Scientist: What surface does this nanobody cover?

Colleague: Mostly the strands of a TonB C-terminal domain-containing protein from unclassified Acidobacteriota, plus neighbouring loops. All structures and binding effects here come from computation, not from laboratory measurement.

Scientist: The target sequence is MATVTPRYPPLARDSGIVLIEVRVDTGGGVADAKVIRSARPFDKPALDAARRWTFRPARVRGTSVVTLAYIAFAFRQPVTVIPRSGSE

The starting binder, our first template, is EVQLVESGGGLVQPGGSLRLSCAASGVTYPIFLSGWFRQAPGKGREFVATHARIDGRGRTNYADSVKGRFTISRDNAGNSVYLQMNSLRAEDTAVYYCLFIVLRGSSDERQDNYWGQGTQVTVSS

Computed backbone of the complex, before any changes:
């Protein structure tokens, strides 16, 4: 199972949670991705990340099967680090 | 290990109310997101409502078809989620499933999904 962290949009100033439904194929790849819980402007970066995830294939009695999985992405505004130059 | 137990479904007349509950046991990691989905006969599973925490605050979201009629809430311990359903309509008839998403690590990348077995809601005259 491999994951991809979505990019925080450069002009966003808020936080949000996007829920993505993915259809996991028998090889463990994402065959389809759909936004279930929207949080603009985060939907596109969430979809882009979700499509690059890989999963351990689901099995029924030893046979790999297609299944649904749900990914929740938390977007938080990045903290800007102010350099410690000058007054201190 | 993790078990979700739904309750509160039943038969109700149009305009009536029901309160669904979903209690989790065996959870050893924080519940990141909890929610309700529903599935009517012959239809796909449909999003209803979610509650999640970010920055120490609860964030809710609802499907357009239920806004203003349904309210999701979560207890302080965070192991139970509720769906208050008011002004019920025939089209709300479905099996309602709760979903918990649990983070197994320090980030989003280690998530597990847990589903309840479903509780039937029937809105009929």
């Amino acid at each position: 199972m491999a994951t991809v962290t979505p990019r925080y949009p450069p002009l966003a100033r808020d936080s949000g949670i996007v829920l993505i439904e993915v259809r996991v194929d028998t090889g463990g790849g994402v065959a389809d991705a759909k936004v279930i819980r929207s949080a603009r402007p985060f939907d596109k970066p969430a979809l882009d990340a979700a499509r690059r995830w890989t999963f351990r294939p689901a099995r029924v009695r030893g046979t790999s099967v297609v299944t649904l999985a749900y990914i929740a992405f938390a977007f938080r505004q990045p903290v800007t680090v102010i350099p410690r130059s000058g007054s201190e | 290990e993790v078990q979700l137990v739904e309750s509160g479904g039943g038969l109700v007349q149009p305009g009536g109310s029901l309160r669904l509950s979903c209690a989790a046991s065996g959870v050893t990691y924080p519940i990141f997101l909890s929610g309700w989905f529903r599935q009517a006969p012959g239809k796909g599973r449909e999003f209803v409502a979610t509650h999640a925490r970010i920055d120490g605050r609860g964030r809710t979201n609802y499907a357009d078809s239920v806004k203003g009629r349904f309210t999701i809430s979560r207890d302080n311990a965070g192991n139970s989620v509720y769906l208050q359903m008011n002004s019920l309509r025939a089209e709300d008839t479905a099996v309602y499933y709760c979903l918990f998403i649990v983070l197994r690590g320090s980030s989003d990348e280690r998530q597990d999904n847990y589903w309840g077995q479903g509780t039937q809601v029937t809105v009929s005259s």

Colleague: Numbering is sequential along each chain, with no antibody scheme. Each variant is compared with the template, the best design so far. Edited residues are the binder's, and the partners they touch are the target's.

Scientist: Asp55 in CDR2 hydrogen-bonds to Ser15, and Ile101 in CDR3 rests on Ala72. What do Asp55Trp and Ile101Met do?

Colleague: The modelled interaction gets much weaker, and the binder has no reliable placement. Tryptophan may suit a small polar partner poorly, but either edit could be responsible.

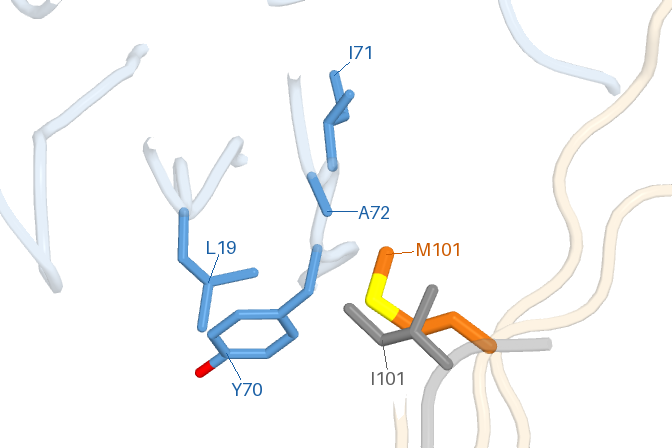
Ile101Met near Tyr70 and Ala72, with the old side chain gray, the new one orange and target residues blue. Throughout, dashed lines are the polar contacts of just the one model drawn; the text counts only contacts that most of the models share.

Scientist: And Ile54Ser with Asp55Tyr? Ile54, also in CDR2, lies against Ser15, Ile17, Ala74 and Arg76.

Colleague: That variant is inferior by the score, with an uncertain binding position. Serine probably leaves a gap where isoleucine spans two target segments, though the tyrosine may contribute too.

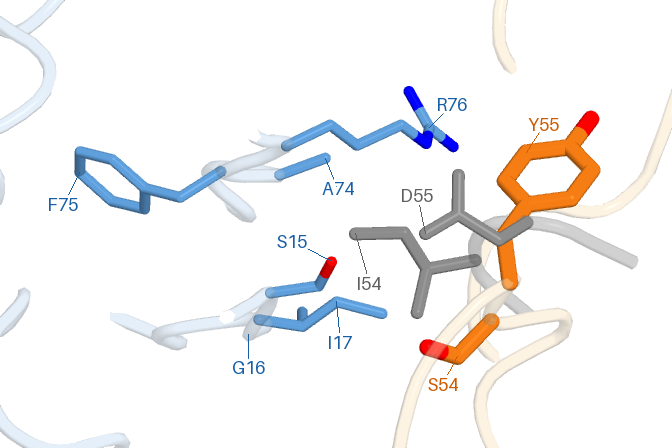
Ile54Ser and Asp55Tyr near Ser15, Ile17 and Arg76.

Scientist: Suppose Asp55Tyr comes with Gln111Ile. In CDR3, Gln111 touches Ile71 and Ala72 and hydrogen-bonds to the Ala72 backbone.

Colleague: The modelled interaction weakens sharply, leaving no dependable arrangement. An exposed strand backbone offers hydrogen bonds that an isoleucine side chain cannot make, which may be part of the cost.

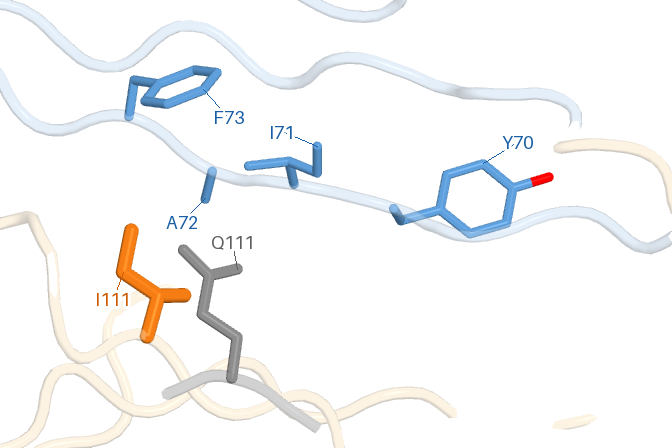
Gln111Ile near Ile71 and Ala72.

Scientist: What about Gln111Leu with Phe32Leu? Phe32, in CDR1, covers Ile17, Ala72 and Ala74.

Colleague: It is far inferior by the score, and the fit is unresolved. Position 111 again loses its amide, while the smaller residue at 32 may cover less of the strand.

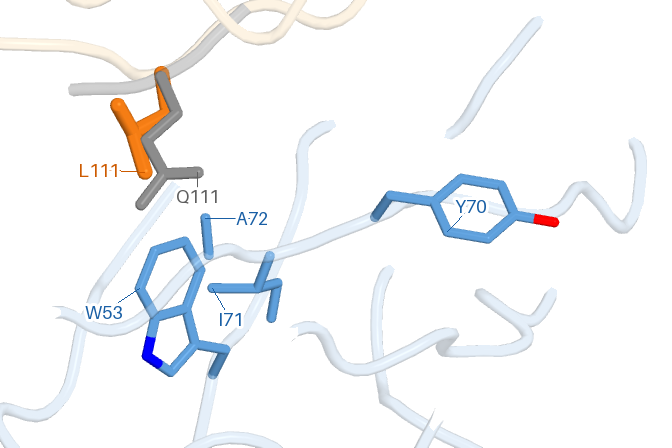
Gln111Leu, overlaid on the template's pose, near Ile71 and Ala72.

Scientist: Arg59 in CDR2 touches Ile17 and hydrogen-bonds to Ser15, including its backbone. How does Arg59Tyr fare with Gln111Val?

Colleague: Again the modelled interaction is much weaker, with no trustworthy placement. Every hydrophobic replacement at 111 has fared badly, suggesting that glutamine matters, although each came with another edit.

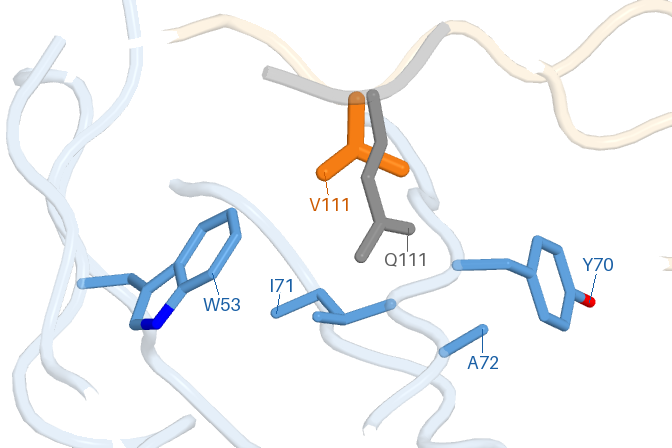
Gln111Val, overlaid on the template's pose, near Ile71 and Ala72.

Scientist: Take Asp55Glu with Glu109Ser. Glu109, in CDR3, touches and hydrogen-bonds to Thr3.

Colleague: The modelled interaction is essentially unchanged, so the template stays. Glu55 keeps the Ser15 bond and Ser109 keeps both kinds of contact with Thr3, though binder Ala52 leaves Ile17. Position 109 apparently does not need a charge.

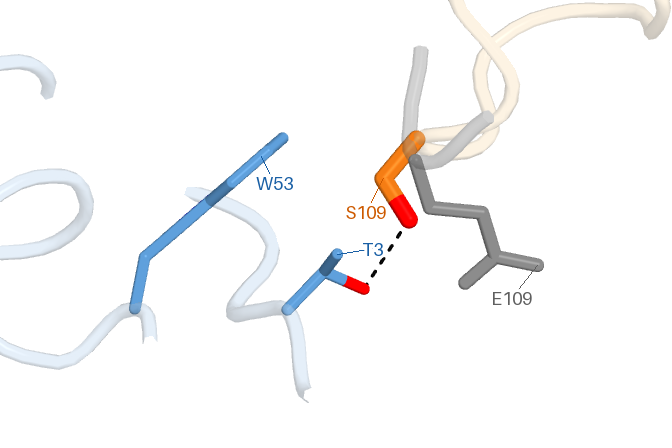
Glu109Ser near Thr3 and Trp53.

Scientist: And Phe32Met with Asp108Glu? Asp108, in CDR3, sits against Ala74 and bonds to its backbone.

Colleague: They come out level with the template by the score. Met32 retains Ile17 and Ala72 but loses Ala74. Glu108 keeps the backbone bond and now leans on Trp53 and Phe73. Small gains and losses may cancel.

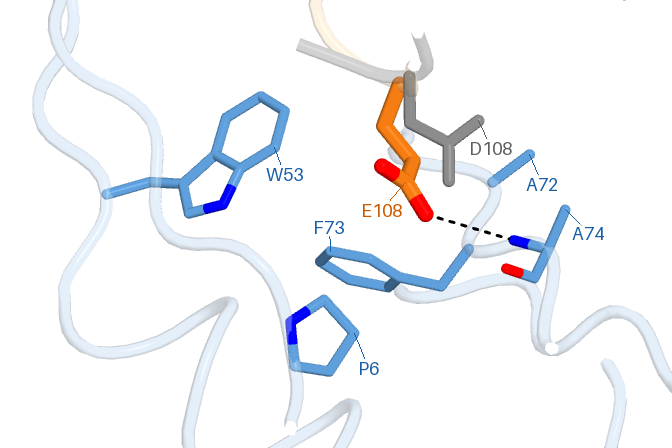
Asp108Glu near Trp53, Phe73 and Ala74.

Scientist: Leu33 in CDR1 meets Leu19. What happens with Leu33Met and Arg59Tyr?

Colleague: The modelled interaction gets weaker, and the binder's position becomes unclear. A rigid ring may fit poorly beside Ser15, or methionine may match Leu19 less snugly.

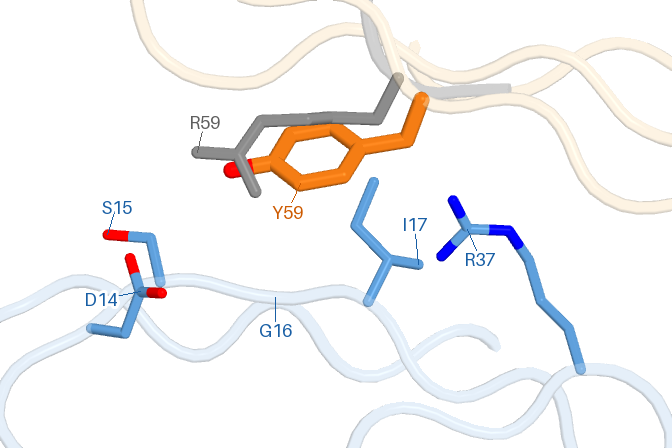
Arg59Tyr near Ser15, Ile17 and Arg37.

Scientist: How about Asp55Gln with Arg59Leu, where both old residues bond to Ser15?

Colleague: There is little difference by the score, so neither is kept. Leu59 touches only Ile17. Gln55 holds Ser15, reaches Arg76 and Gln77, and bonds to the Gln77 backbone, while binder Arg57 gains a salt bridge to Asp14. These additions may offset the lost arginine bonds.

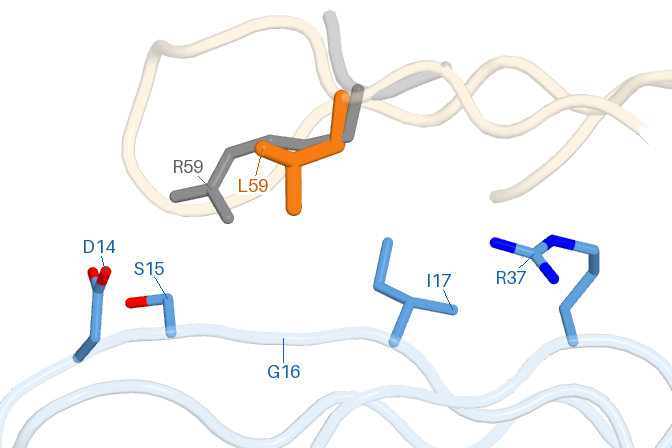
Arg59Leu near Ser15 and Ile17.

Scientist: Consider Glu109Leu with Arg110Glu. Glu109 has its Thr3 contacts, and neighbouring Arg110 has no lasting partner.

Colleague: The modelled interaction gets stronger, and both edits enter the template. Leu109 nestles among Thr3, Thr5, Trp53 and Phe73, while Glu110 stays free. Burying leucine against those aromatic rings plausibly outweighs the loss of Asp108's backbone bond and Phe32's contact with Ile17. The charge reversal could also contribute.

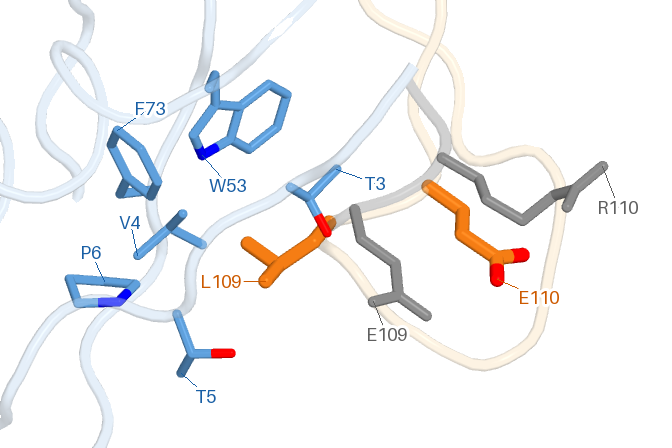
Glu109Leu and Arg110Glu near Thr3, Thr5, Trp53 and Phe73.

Scientist: From there, what do Leu109Ile and Ile101Ser do? Leu109 occupies that patch, and Ile101 now touches Tyr70 and Ala72.

Colleague: The variant is far inferior by the score and has no credible docking position. Serine gives up hydrophobic bulk over the strand, and isoleucine branches closer to the backbone than leucine. Either could disturb CDR3.

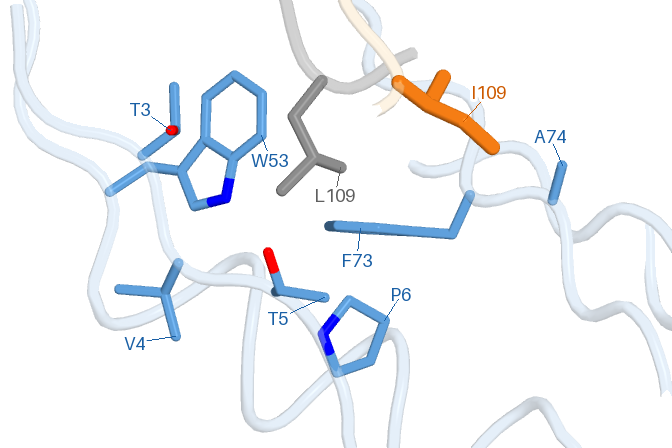
Leu109Ile near Thr5, Trp53 and Phe73.

Scientist: In this template Asp108 forms a salt bridge with Arg76, and Ser106 in CDR3 has no regular contact. What about Ser106Pro and Asp108Glu?

Colleague: This pair is superior by the score and is carried forward. Glu108 keeps the salt bridge and Pro106 stays off the target, so the contacts do not explain the gain. Proline might stiffen the loop, or glutamate might reach more comfortably.

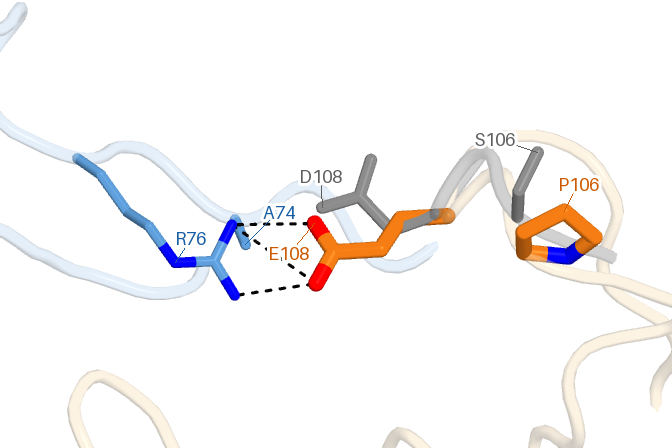
Asp108Glu and Ser106Pro near Ala74 and Arg76.

Scientist: Now Leu33Pro and Asn113Asp. Leu33 touches Leu19 and Ala72, while Asn113 in CDR3 lies on Tyr70 and bonds to its backbone.

Colleague: The modelled interaction becomes far weaker, with no convincing fit. Proline may distort CDR1, and aspartate lacks asparagine's side-chain hydrogen-bond donor.

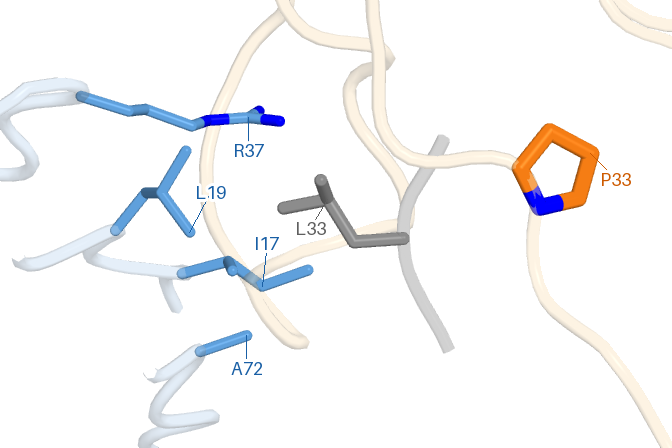
Leu33Pro, overlaid on the template's pose, near Leu19 and Ala72.

Scientist: Thr50 in CDR2 hydrogen-bonds to Arg37, and Ile54 spans Ser15, Gly16, Ile17, Ala74 and Arg76. How do Thr50Pro and Ile54Arg compare?

Colleague: They are inferior by the score. Pro50 touches Arg37 without the hydrogen bond, and Arg54 only grazes Ile17 and Arg76. Binder Asp55 loses its Ser15 bond, although binder Asn61 gains one to the Ser38 backbone. Lost packing and like charges near Arg76 are plausible causes.

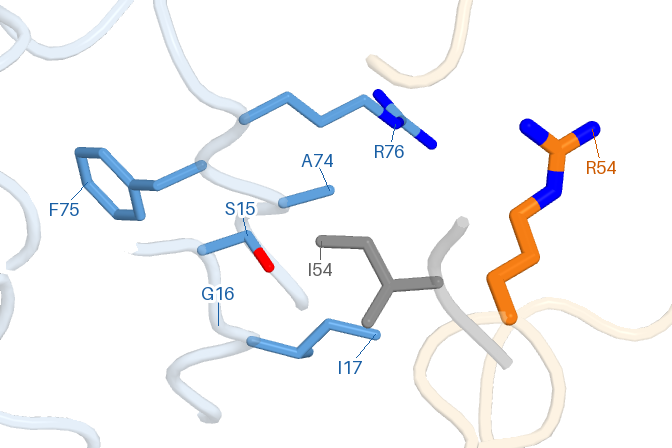
Ile54Arg near Ile17, Ala74 and Arg76.

Scientist: And Phe32Tyr with Glu108Gln? Phe32 covers Ala72 and Ala74, and Glu108 pairs with Arg76.

Colleague: The modelled interaction gets much weaker. Tyr32 keeps both contacts and adds a bond to the Ala74 backbone, but Gln108 loses the salt bridge and just brushes Ala74. That points toward the missing charge, without clearing the tyrosine.

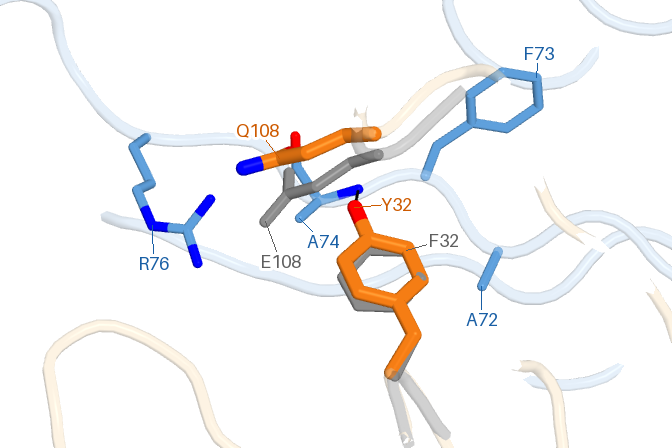
Phe32Tyr and Glu108Gln near Ala72, Ala74 and Arg76.

Scientist: Binder Arg53 in CDR2 scarcely reaches Ile17, and Leu109 rests on Thr3, Thr5 and Phe73. What of Arg53Ile with Leu109Pro?

Colleague: By the score, it is far inferior. Ile53 remains marginal, and Pro109 merely skims Thr3, Thr5 and Trp53, losing Phe73. Proline probably cannot fill the patch, and small contact gains elsewhere do not compensate.

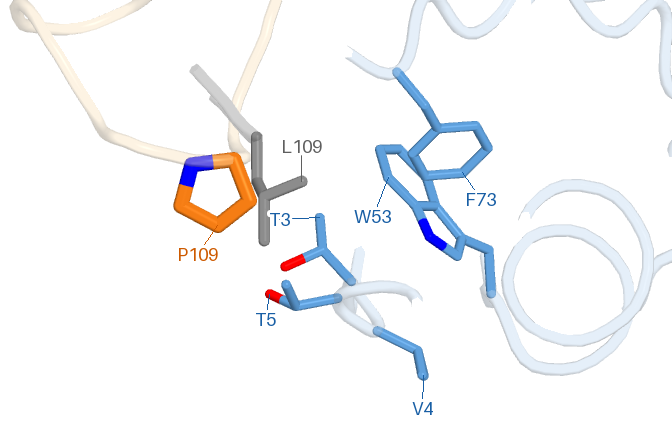
Leu109Pro near Thr3, Thr5, Trp53 and Phe73.

Scientist: What about Pro30Asp in CDR1 and Ser107Asn in CDR3? Neither old residue touches the target consistently.

Colleague: The modelled interaction strengthens, and this variant becomes the template. Neither new residue has a stable partner, so contacts offer no explanation. An effect on loop shape or overall charge is possible.

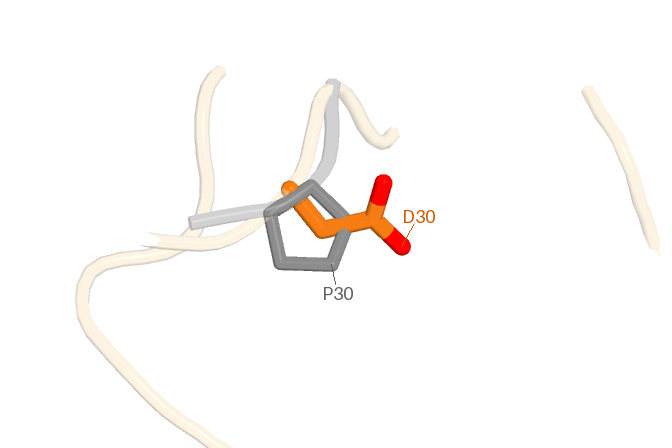
Pro30Asp, with no target residue close enough to be drawn.

Scientist: Ala52 in CDR2 touches Ile17, and Leu109 sits among Thr3, Thr5, Trp53 and Phe73. What do Ala52Tyr and Leu109Tyr give?

Colleague: A weaker modelled interaction. Tyr52 still touches Ile17, and Tyr109 keeps leucine's partners and adds Pro6. However, binder Ile54 loses Ile17 and Ala74, and binder Leu33 loses Ala72. The larger rings may push their neighbours off the target.

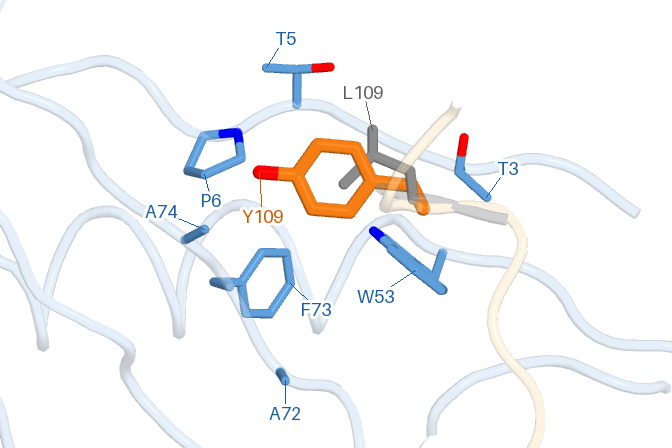
Leu109Tyr near Pro6, Trp53 and Phe73.

Scientist: Which design is best overall?

Colleague: The one carrying Pro30Asp, Ser106Pro, Ser107Asn, Asp108Glu, Glu109Leu and Arg110Glu. It is far superior to the start by the score, with a confidently predicted interface.

Its sequence is EVQLVESGGGLVQPGGSLRLSCAASGVTYDIFLSGWFRQAPGKGREFVATHARIDGRGRTNYADSVKGRFTISRDNAGNSVYLQMNSLRAEDTAVYYCLFIVLRGPNELEQDNYWGQGTQVTVSS

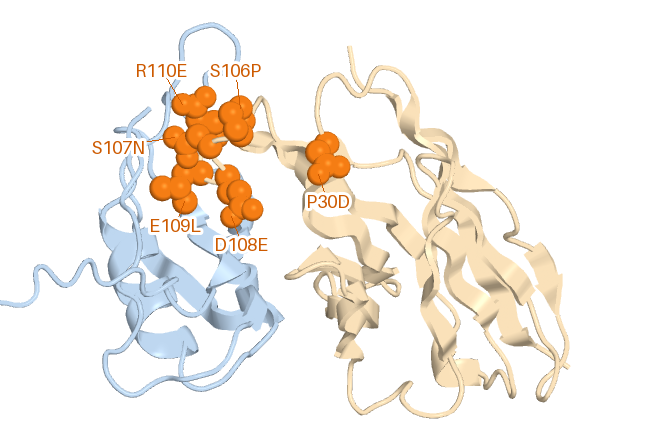
The final complex, with the target pale blue, the binder pale orange and side chains that differ from the start as orange spheres.

Scientist: So what does this target want from a binder?

Colleague: The predictions favor hydrophobic cover of its strands, with polar anchors alongside. Binder Phe32, Leu33 and Ile54 cover the area around target Ile17, Leu19, Ala72 and Ala74. Binder Phe37, Leu99, Ile101 and Trp115 gather on target Tyr70, and binder Phe47 meets Ile36. Binder Gln111 and Asn113 supply amides for the strand backbone, and Thr50 bonds to target Arg37. Leucine is favored at binder position 109, against target Trp53 and Phe73, along with an acid at 108 for Arg76 and a non-aromatic polar residue at 55 for Ser15.

Since edits came in pairs, the warnings are inferences. The predictions disfavor hydrophobic replacements at 111, losing the charge at 108, polar residues at 54, aromatic rings at 52, 55 or 59, and proline at 33, 50 or 109.